# Reviewing a minibinder for the MazG catalytic core

The starting design is a helical, 91-residue minibinder set against the putative catalytic core of an NTP pyrophosphohydrolase MazG protein from Actinomycetes.

Target sequence: MELYECIRIINAWIENANGGTLAAQHDDAMRIMKISEELGEVTQAYIGFTGQNPRKGKTHTKDDVLKELADVTVTALCAIQHFTQDPTETEKVITDKIRHIMARSPEMLETH

Starting design: GDDDDDDDDLDLDELDDVILDLLADFIARLEEIDKNGTIEDSVAAIQKYMPKIRRKANKIKSPAARKKLRRRAKEEYGNRGQKYLIQMMKF

Folding the sequences together gives this model.
């Protein structure tokens, strides 16, 4: 199944629990701020992976950090899908940004 | 986070009760904001409650226990409560 169709399905499941009036305005803020919370969990996993808390030592692995980064990524894609309501437009938002980044620094395409 | 050791001693029903009490407070705050609030008020409420609820809900691992919590949220606070809980919980 295509990535953006999976994102559509996940977002539809989240929204299918919706039955309230005025929930949309809080919905927008909650979608955005969930990204911040997921990013905080990346930071905690990274601290645990490095063992920088000497009382606790290493409590996490590299795989834990990758799983938290994936949670950030999926949460952000679901937030974009929430605003676009169209997986084709969600994909376009991402690919347009990638093309923009590459156009600003064409030297990244150079090889040695 | 690493500092949630006291929550590790709660049984699942006690943990559910704590989470649902926090959810009730959050819902009550959002209802006030719906009447005469701003988007900035919504952001502040989410900043206050989402980390608290997530830290406790993240301790509930089994699919059955997670489904039970979502069901209780719907029974006690309706579709709105269940939706907010789903949006806060880790996938």
């Amino acid at each position: 199944m295509e990535l953006y169709e999976c994102i559509r399905i996940i977002n539809a499941w989240i929204e299918n629990a919706n039955g309230g009036t005025l929930a949309a305005q809080h919905d927008d803020a909650m979608r955005i701020m969930k990204i911040s919370e997921e990013l905080g969990e990346v930071t905690q996993a990274y601290i645990g992976f490095t063992g920088q808390n000497p009382r606790k030592g290493k409590t996490h692995t590299k795989d834990d950090v990758l799983k938290e980064l994936a949670d950030v990524t999926v949460t952000a894609l679901c937030a974009i899908q929430h605003f676009t309501q169209d997986p084709t437009e969600t994909e376009k938002v991402i690919t347009d940004k990638i093309r923009h980044i590459m156009a600003r620094s064409p030297e990244m395409l150079e090889t040695h | 986070g690493d500092d949630d050791d006291d929550d590790d001693d709660l049984d699942l029903d006690e943990l559910d009760d704590v989470i649902l009490d926090l959810l009730a407070d959050f819902i009550a705050r959002l209802e006030e904001i719906d009447k005469n609030g701003t988007i900035e008020d919504s952001v502040a409420a989410i900043q206050k409650y989402m980390p608290k609820i997530r830290r406790k809900a993240n301790k509930i691992k089994s699919p059955a226990a997670r489904k039970k919590l979502r069901r209780r949220a719907k029974e006690e606070y309706g579709n709105r409560g269940q939706k907010y809980l789903i949006q806060m919980m880790k996938f």

All structures and binding effects described here are predicted by computation, not measured at the bench.

The binder's second and third helices lie along the target helix bearing His26, Met30, Met33 and Glu37. Its fifth helix reaches the target's Trp13, Ile14 and Asp27. In the tail that follows, binder Lys90 meets a cluster of acidic side chains, and Phe91 rests among the target's Ile10, Ile14, Val74 and Thr75.

## Round 1: I39P

With I39P, the design is expected to be a stronger binder. In the third helix, Ile39 only grazes the target's Gln25 and Ala29, and proline grazes just Gln25. Elsewhere, binder Arg80 gains the target's Leu22 while Ile33 leaves its His26. These contacts explain little, though proline may steady the start of the helix. The replacement is carried forward.

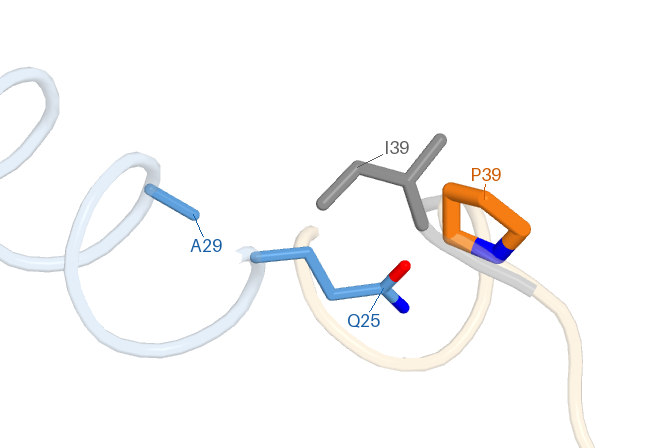
I39P near target Gln25 and Ala29, with the old side chain gray, the new one orange and target residues blue. Dashes in these pictures mark polar contacts in a single prediction; a bond that most other predictions lack is treated as absent in the text.

## Round 2: I46M and R80A

Together, I46M and R80A score far below the best design so far. Met46 keeps isoleucine's contacts with the target's Ala29, Met30 and Met33 and adds His26. Ala80, in the fifth helix, scarcely reaches target Leu22, where arginine rested, and binder Met50 loses target Lys34. Either a more flexible side chain in the hydrophobic center or the lost cover over Leu22 could be responsible.

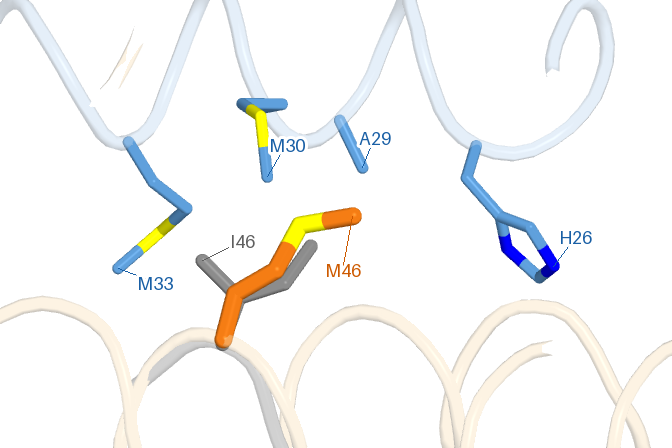
I46M beside target His26, Ala29, Met30 and Met33.

## Round 3: K83Y and K90H

The pairing of K83Y and K90H is expected to hurt. Tyr83 adds contact with the target's Ile14 but exchanges a salt bridge to Asp27 for a hydrogen bond. His90 hydrogen-bonds to the target's Glu41 and Asp71, where lysine formed salt bridges with Glu38, Glu41, Glu68 and Asp71. Both replacements remove positive charge facing acidic groups, a plausible cost that cannot be divided between them.

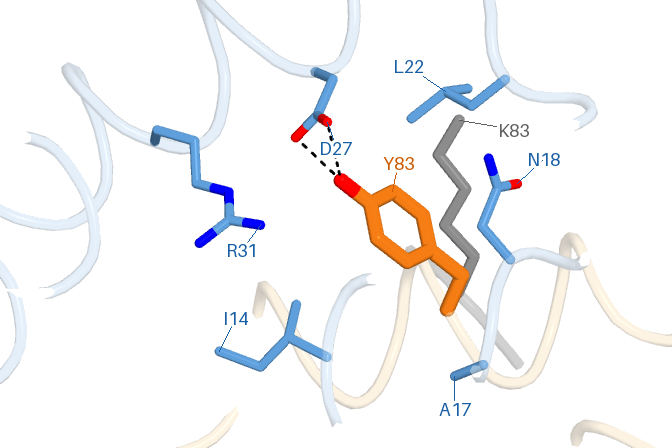
K83Y with target Ile14, Asn18 and Asp27.

## Round 4: P39F

P39F ranks lower than the best design so far. Phenylalanine settles against the target's Ala29, whereas proline merely brushes Gln25, and binder Ile33 regains target His26. Since proline outranks both isoleucine and phenylalanine, backbone shape may matter more here than hydrophobic contact. Pro39 stays.

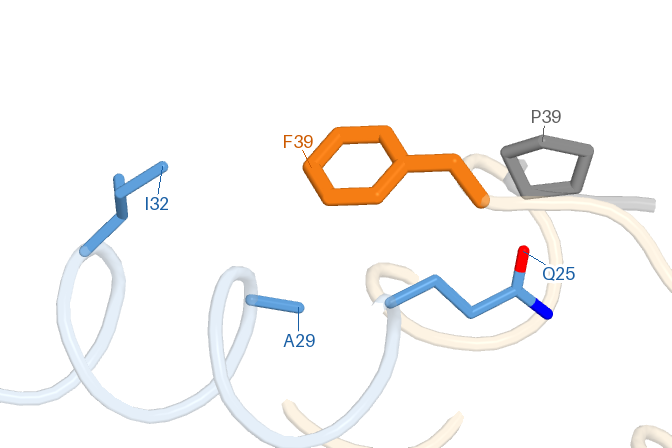
P39F near target Gln25, Ala29 and Ile32.

## Round 5: F26W and Y84W

Combining F26W with Y84W is expected to give a weaker binder. In the second helix, Trp26 meets the target's Met30 just as phenylalanine does. Trp84, in the fifth, trades tyrosine's contact with target Leu22 for His26 and Met30. Two larger rings may crowd the space around Met30, although neither is tested alone.

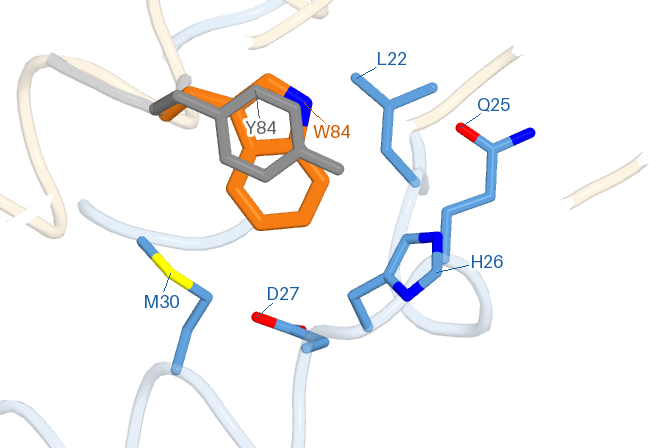
Y84W beside target Leu22, His26 and Met30.

## Round 6: L30N and Q87M

A design carrying L30N and Q87M scores below the best design so far. Asn30 still touches the target's His26, but with a polar group in place of leucine's hydrocarbon. Met87 retains glutamine's Met30 contact and backbone hydrogen bond to Lys34 on the target, and extends to Leu22, Asp27 and Arg31. Binder Arg80 loses target Leu22. The polar side chain at 30 is a possible cause, but the pair cannot establish that.

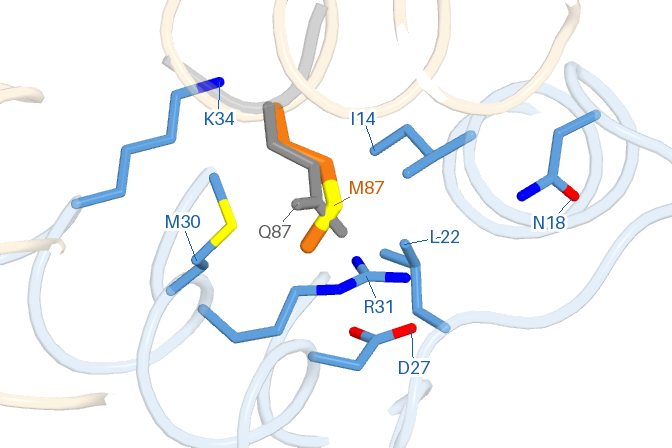
Q87M among target Leu22, Asp27, Met30, Arg31 and Lys34.

## Round 7: L30Q

On its own, L30Q is expected to hurt. Glutamine hydrogen-bonds to the target's His26, replacing leucine's nonpolar contact with the ring. A hydrogen bond must repay the cost of shedding water, and this one apparently does not. Along with the previous round, this suggests that binder position 30 prefers a hydrophobic side chain.

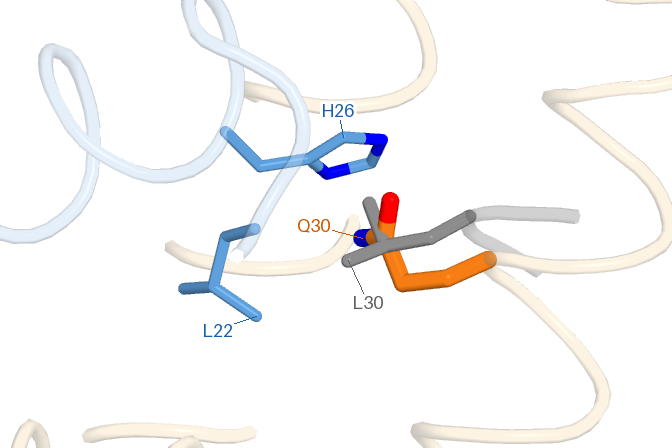
L30Q next to target Leu22 and His26.

## Round 8: M50Q

M50Q is expected to make a much weaker binder. From the third helix, methionine lies across the target's Met30, Lys34 and Glu37, while glutamine offers only a hydrogen bond to the backbone of Met33. The two side chains are similar in length, so the likely loss is nonpolar cover, which suits even the carbon stems of lysine and glutamate.

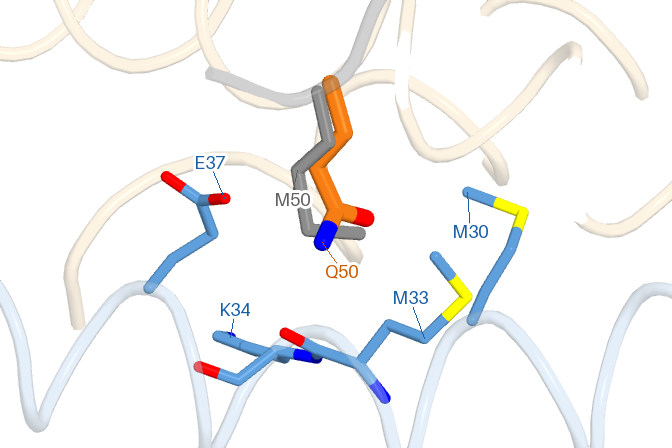
M50Q facing target Met30, Met33, Lys34 and Glu37.

## Round 9: N79P, Q87M and F91Y

Made together, N79P, Q87M and F91Y rank higher than the best design so far. Pro79, like asparagine, only skims the target around Asn18. Met87 adds the target's Asp27 and Arg31 to its Met30 contact and keeps the backbone bond to Lys34. Tyr91 holds the target's Ile14 and Thr75, exchanging Ile10 and Val74 for Lys34 and Cys78.

Methionine's broader reach and the shifted terminal ring may both contribute, but no single replacement can be credited. All three are carried forward, and the presence of Q87M casts further suspicion on L30N in round 6.

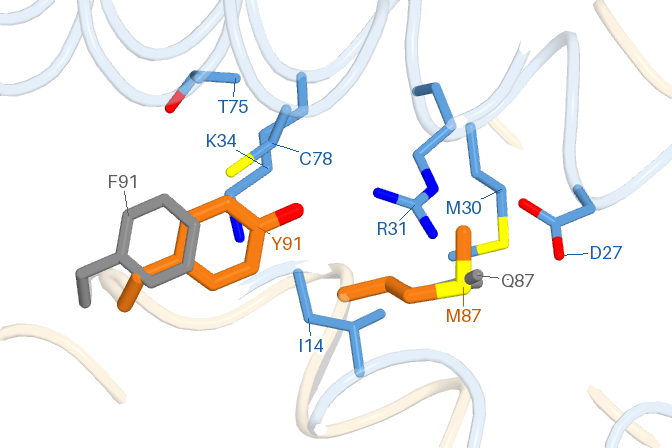
F91Y and Q87M with target Ile14, Asp27, Met30, Arg31, Lys34, Thr75 and Cys78.

## Round 10: K90G

K90G scores far below the best design so far. Glycine gives up the salt bridges to the target's Glu38, Glu41, Glu68 and Asp71, leaving faint contact with Lys34 and Glu38. Next door, binder Tyr91 loses target Cys78. The acidic cluster seems to need a long, positively charged side chain, which also fits the histidine result, and glycine may loosen the tail as well.

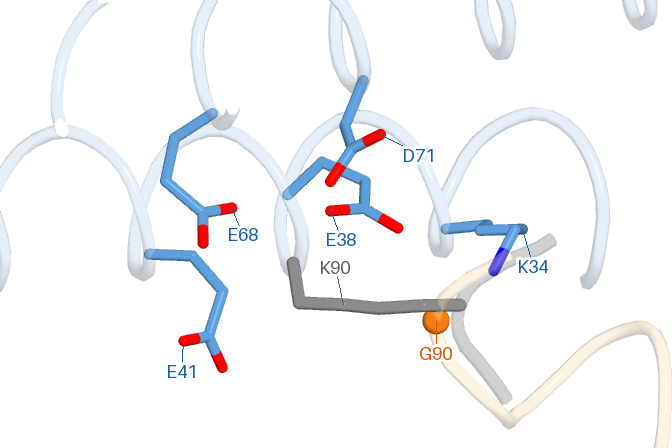
K90G at target Lys34, Glu38, Glu41, Glu68 and Asp71.

## Round 11: I86L

With I86L, the design ranks about level with the best design so far. Both side chains rest against the target's Trp13 and Ile14, and the leucine version adds a backbone hydrogen bond to Lys34 without evident benefit. This fifth-helix position appears to accept either branched hydrophobe. Ile86 is retained.

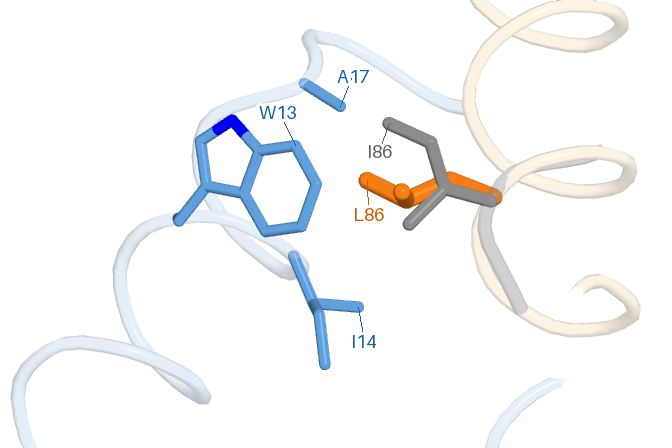
I86L beside target Trp13, Ile14 and Ala17.

## Round 12: D2W

D2W is expected to leave binding essentially unchanged. Asp2, in the first helix, has no lasting contact with the target, and tryptophan only brushes its Asn53. Binder Tyr91 also loses target Thr75. A large ring so far out probably buries too little surface to matter, and the replacement is not kept.

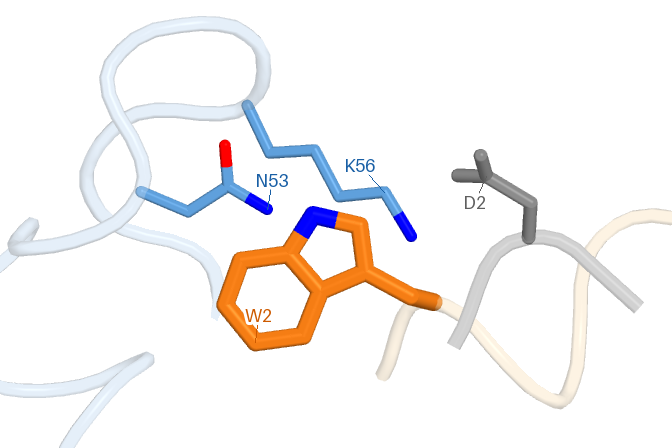
D2W near target Asn53 and Lys56, with the old binder laid onto the new pose.

## Round 13: S42W

The S42W design is expected to be a weaker binder. Serine, in the third helix, hydrogen-bonds to the target's His26, whereas tryptophan spreads over His26, Ala29 and Met30 without that bond. Binder Leu30 and Asp34 both lose His26, and binder Phe26 loses target Met30. The ring seems to win its contacts by displacing its neighbors.

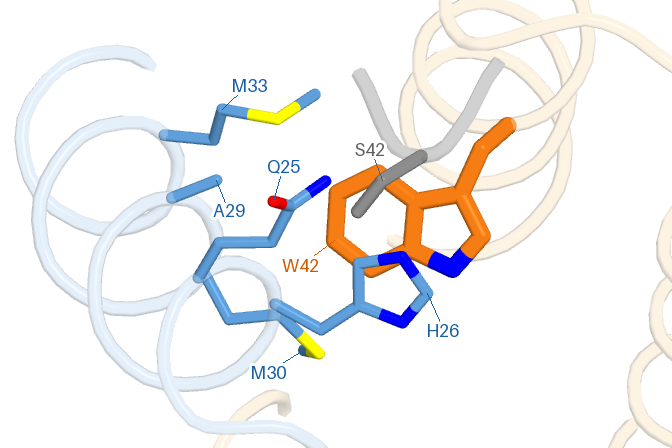
S42W against target His26, Ala29 and Met30.

## Round 14: D34K

D34K ranks far lower than the best design so far. The binder's Asp34, in the second helix, hydrogen-bonds to the target's His26, but lysine finds no stable partner. Binder Phe26, Ile46 and Arg80 also lose the target's Met30, Ala29 and Leu22, respectively. A carboxylate can accept a hydrogen bond from histidine and a charged lysine cannot, so the reversal may unseat this whole edge.

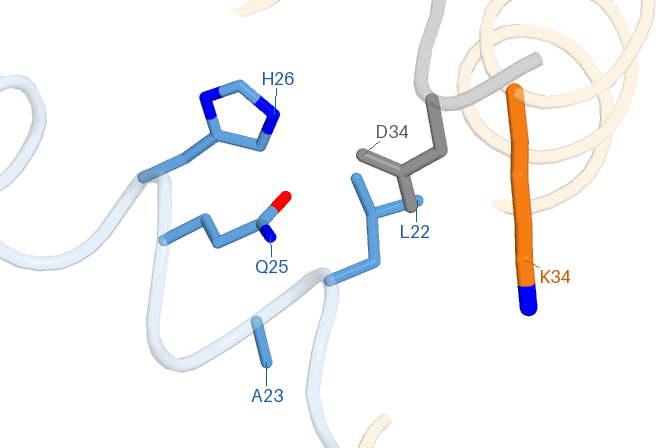
D34K near target Leu22, Ala23, Gln25 and His26.

## Round 15: P51R and R80D

P51R and R80D together are expected to help. Arg51 keeps proline's contact with the target's Glu37 and adds a salt bridge to it, while removing a proline from within the third helix. Asp80 holds target Leu22 as arginine does, and also meets Gly20 and hydrogen-bonds to the backbone of Thr21. Both new polar interactions suit their surroundings, though their shares of the gain are unknown. The pair is carried forward.

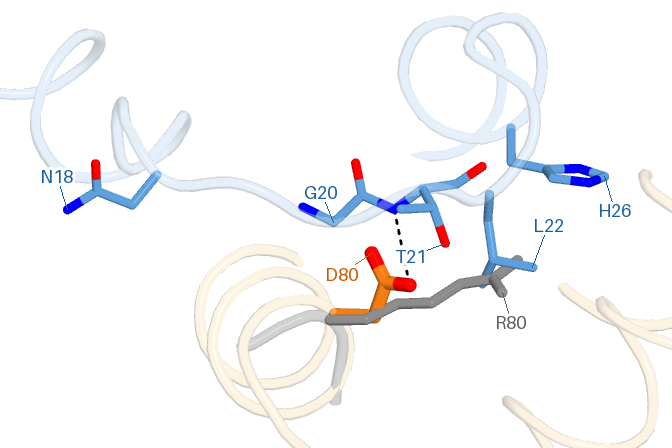
R80D beside target Gly20, Thr21 and Leu22.

## Round 16: S42N

S42N scores below the best design so far. Asparagine preserves serine's hydrogen bond to the target's His26, yet binder Phe26 loses target Met30, and binder Ile86 and Met87 lose target Ile14. Tryptophan also disturbs the Phe26 contact, suggesting that position 42 has room only for a small side chain. Ser42 stays.

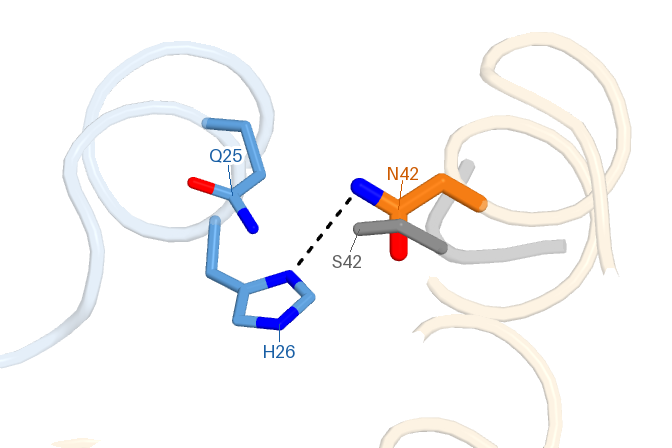
S42N next to target Gln25 and His26.

## The final design and what the target wants

The best design overall comes from round 15 and carries I39P, P51R, N79P, R80D, Q87M and F91Y. It ranks far higher than the start, and its interface is predicted with confidence.

Final design: GDDDDDDDDLDLDELDDVILDLLADFIARLEEIDKNGTPEDSVAAIQKYMRKIRRKANKIKSPAARKKLRRRAKEEYGPDGQKYLIMMMKY

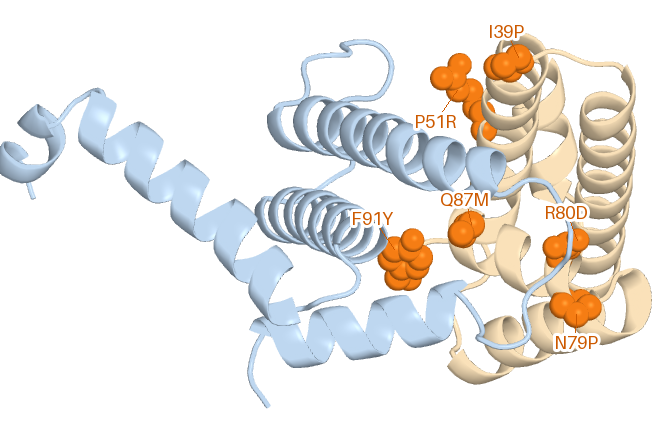
The whole final complex, with the target pale blue, the binder pale orange and side chains that differ from the start as orange spheres.

The predictions favor nonpolar cover over the target's Met30 and Met33, supplied by binder Phe26, Val43, Ile46, Met50 and Met87, with the clearest evidence for Met50. Around the target's His26, they favor hydrophobic Leu30, a hydrogen-bond acceptor at binder position 34 and a small serine at 42. Proline is the preferred residue tried at 39, and either isoleucine or leucine at 86 serves the target's Trp13 and Ile14.

The target's acidic surface is best met by positive charge. Binder Lys90 has the strongest support, while Arg51, Arg54 and Lys83 also form modelled salt bridges. Arg51, Pro79, Asp80, Met87 and Tyr91 are favored only as parts of their combinations.

The predictions argue against polar amides at binder positions 30 and 50, extra bulk at 42, lysine at 34, loss of the charge at 90, and tryptophan at both 26 and 84. Added contact is a poor bargain on this target when it disturbs the residues already seated around His26 and Met30.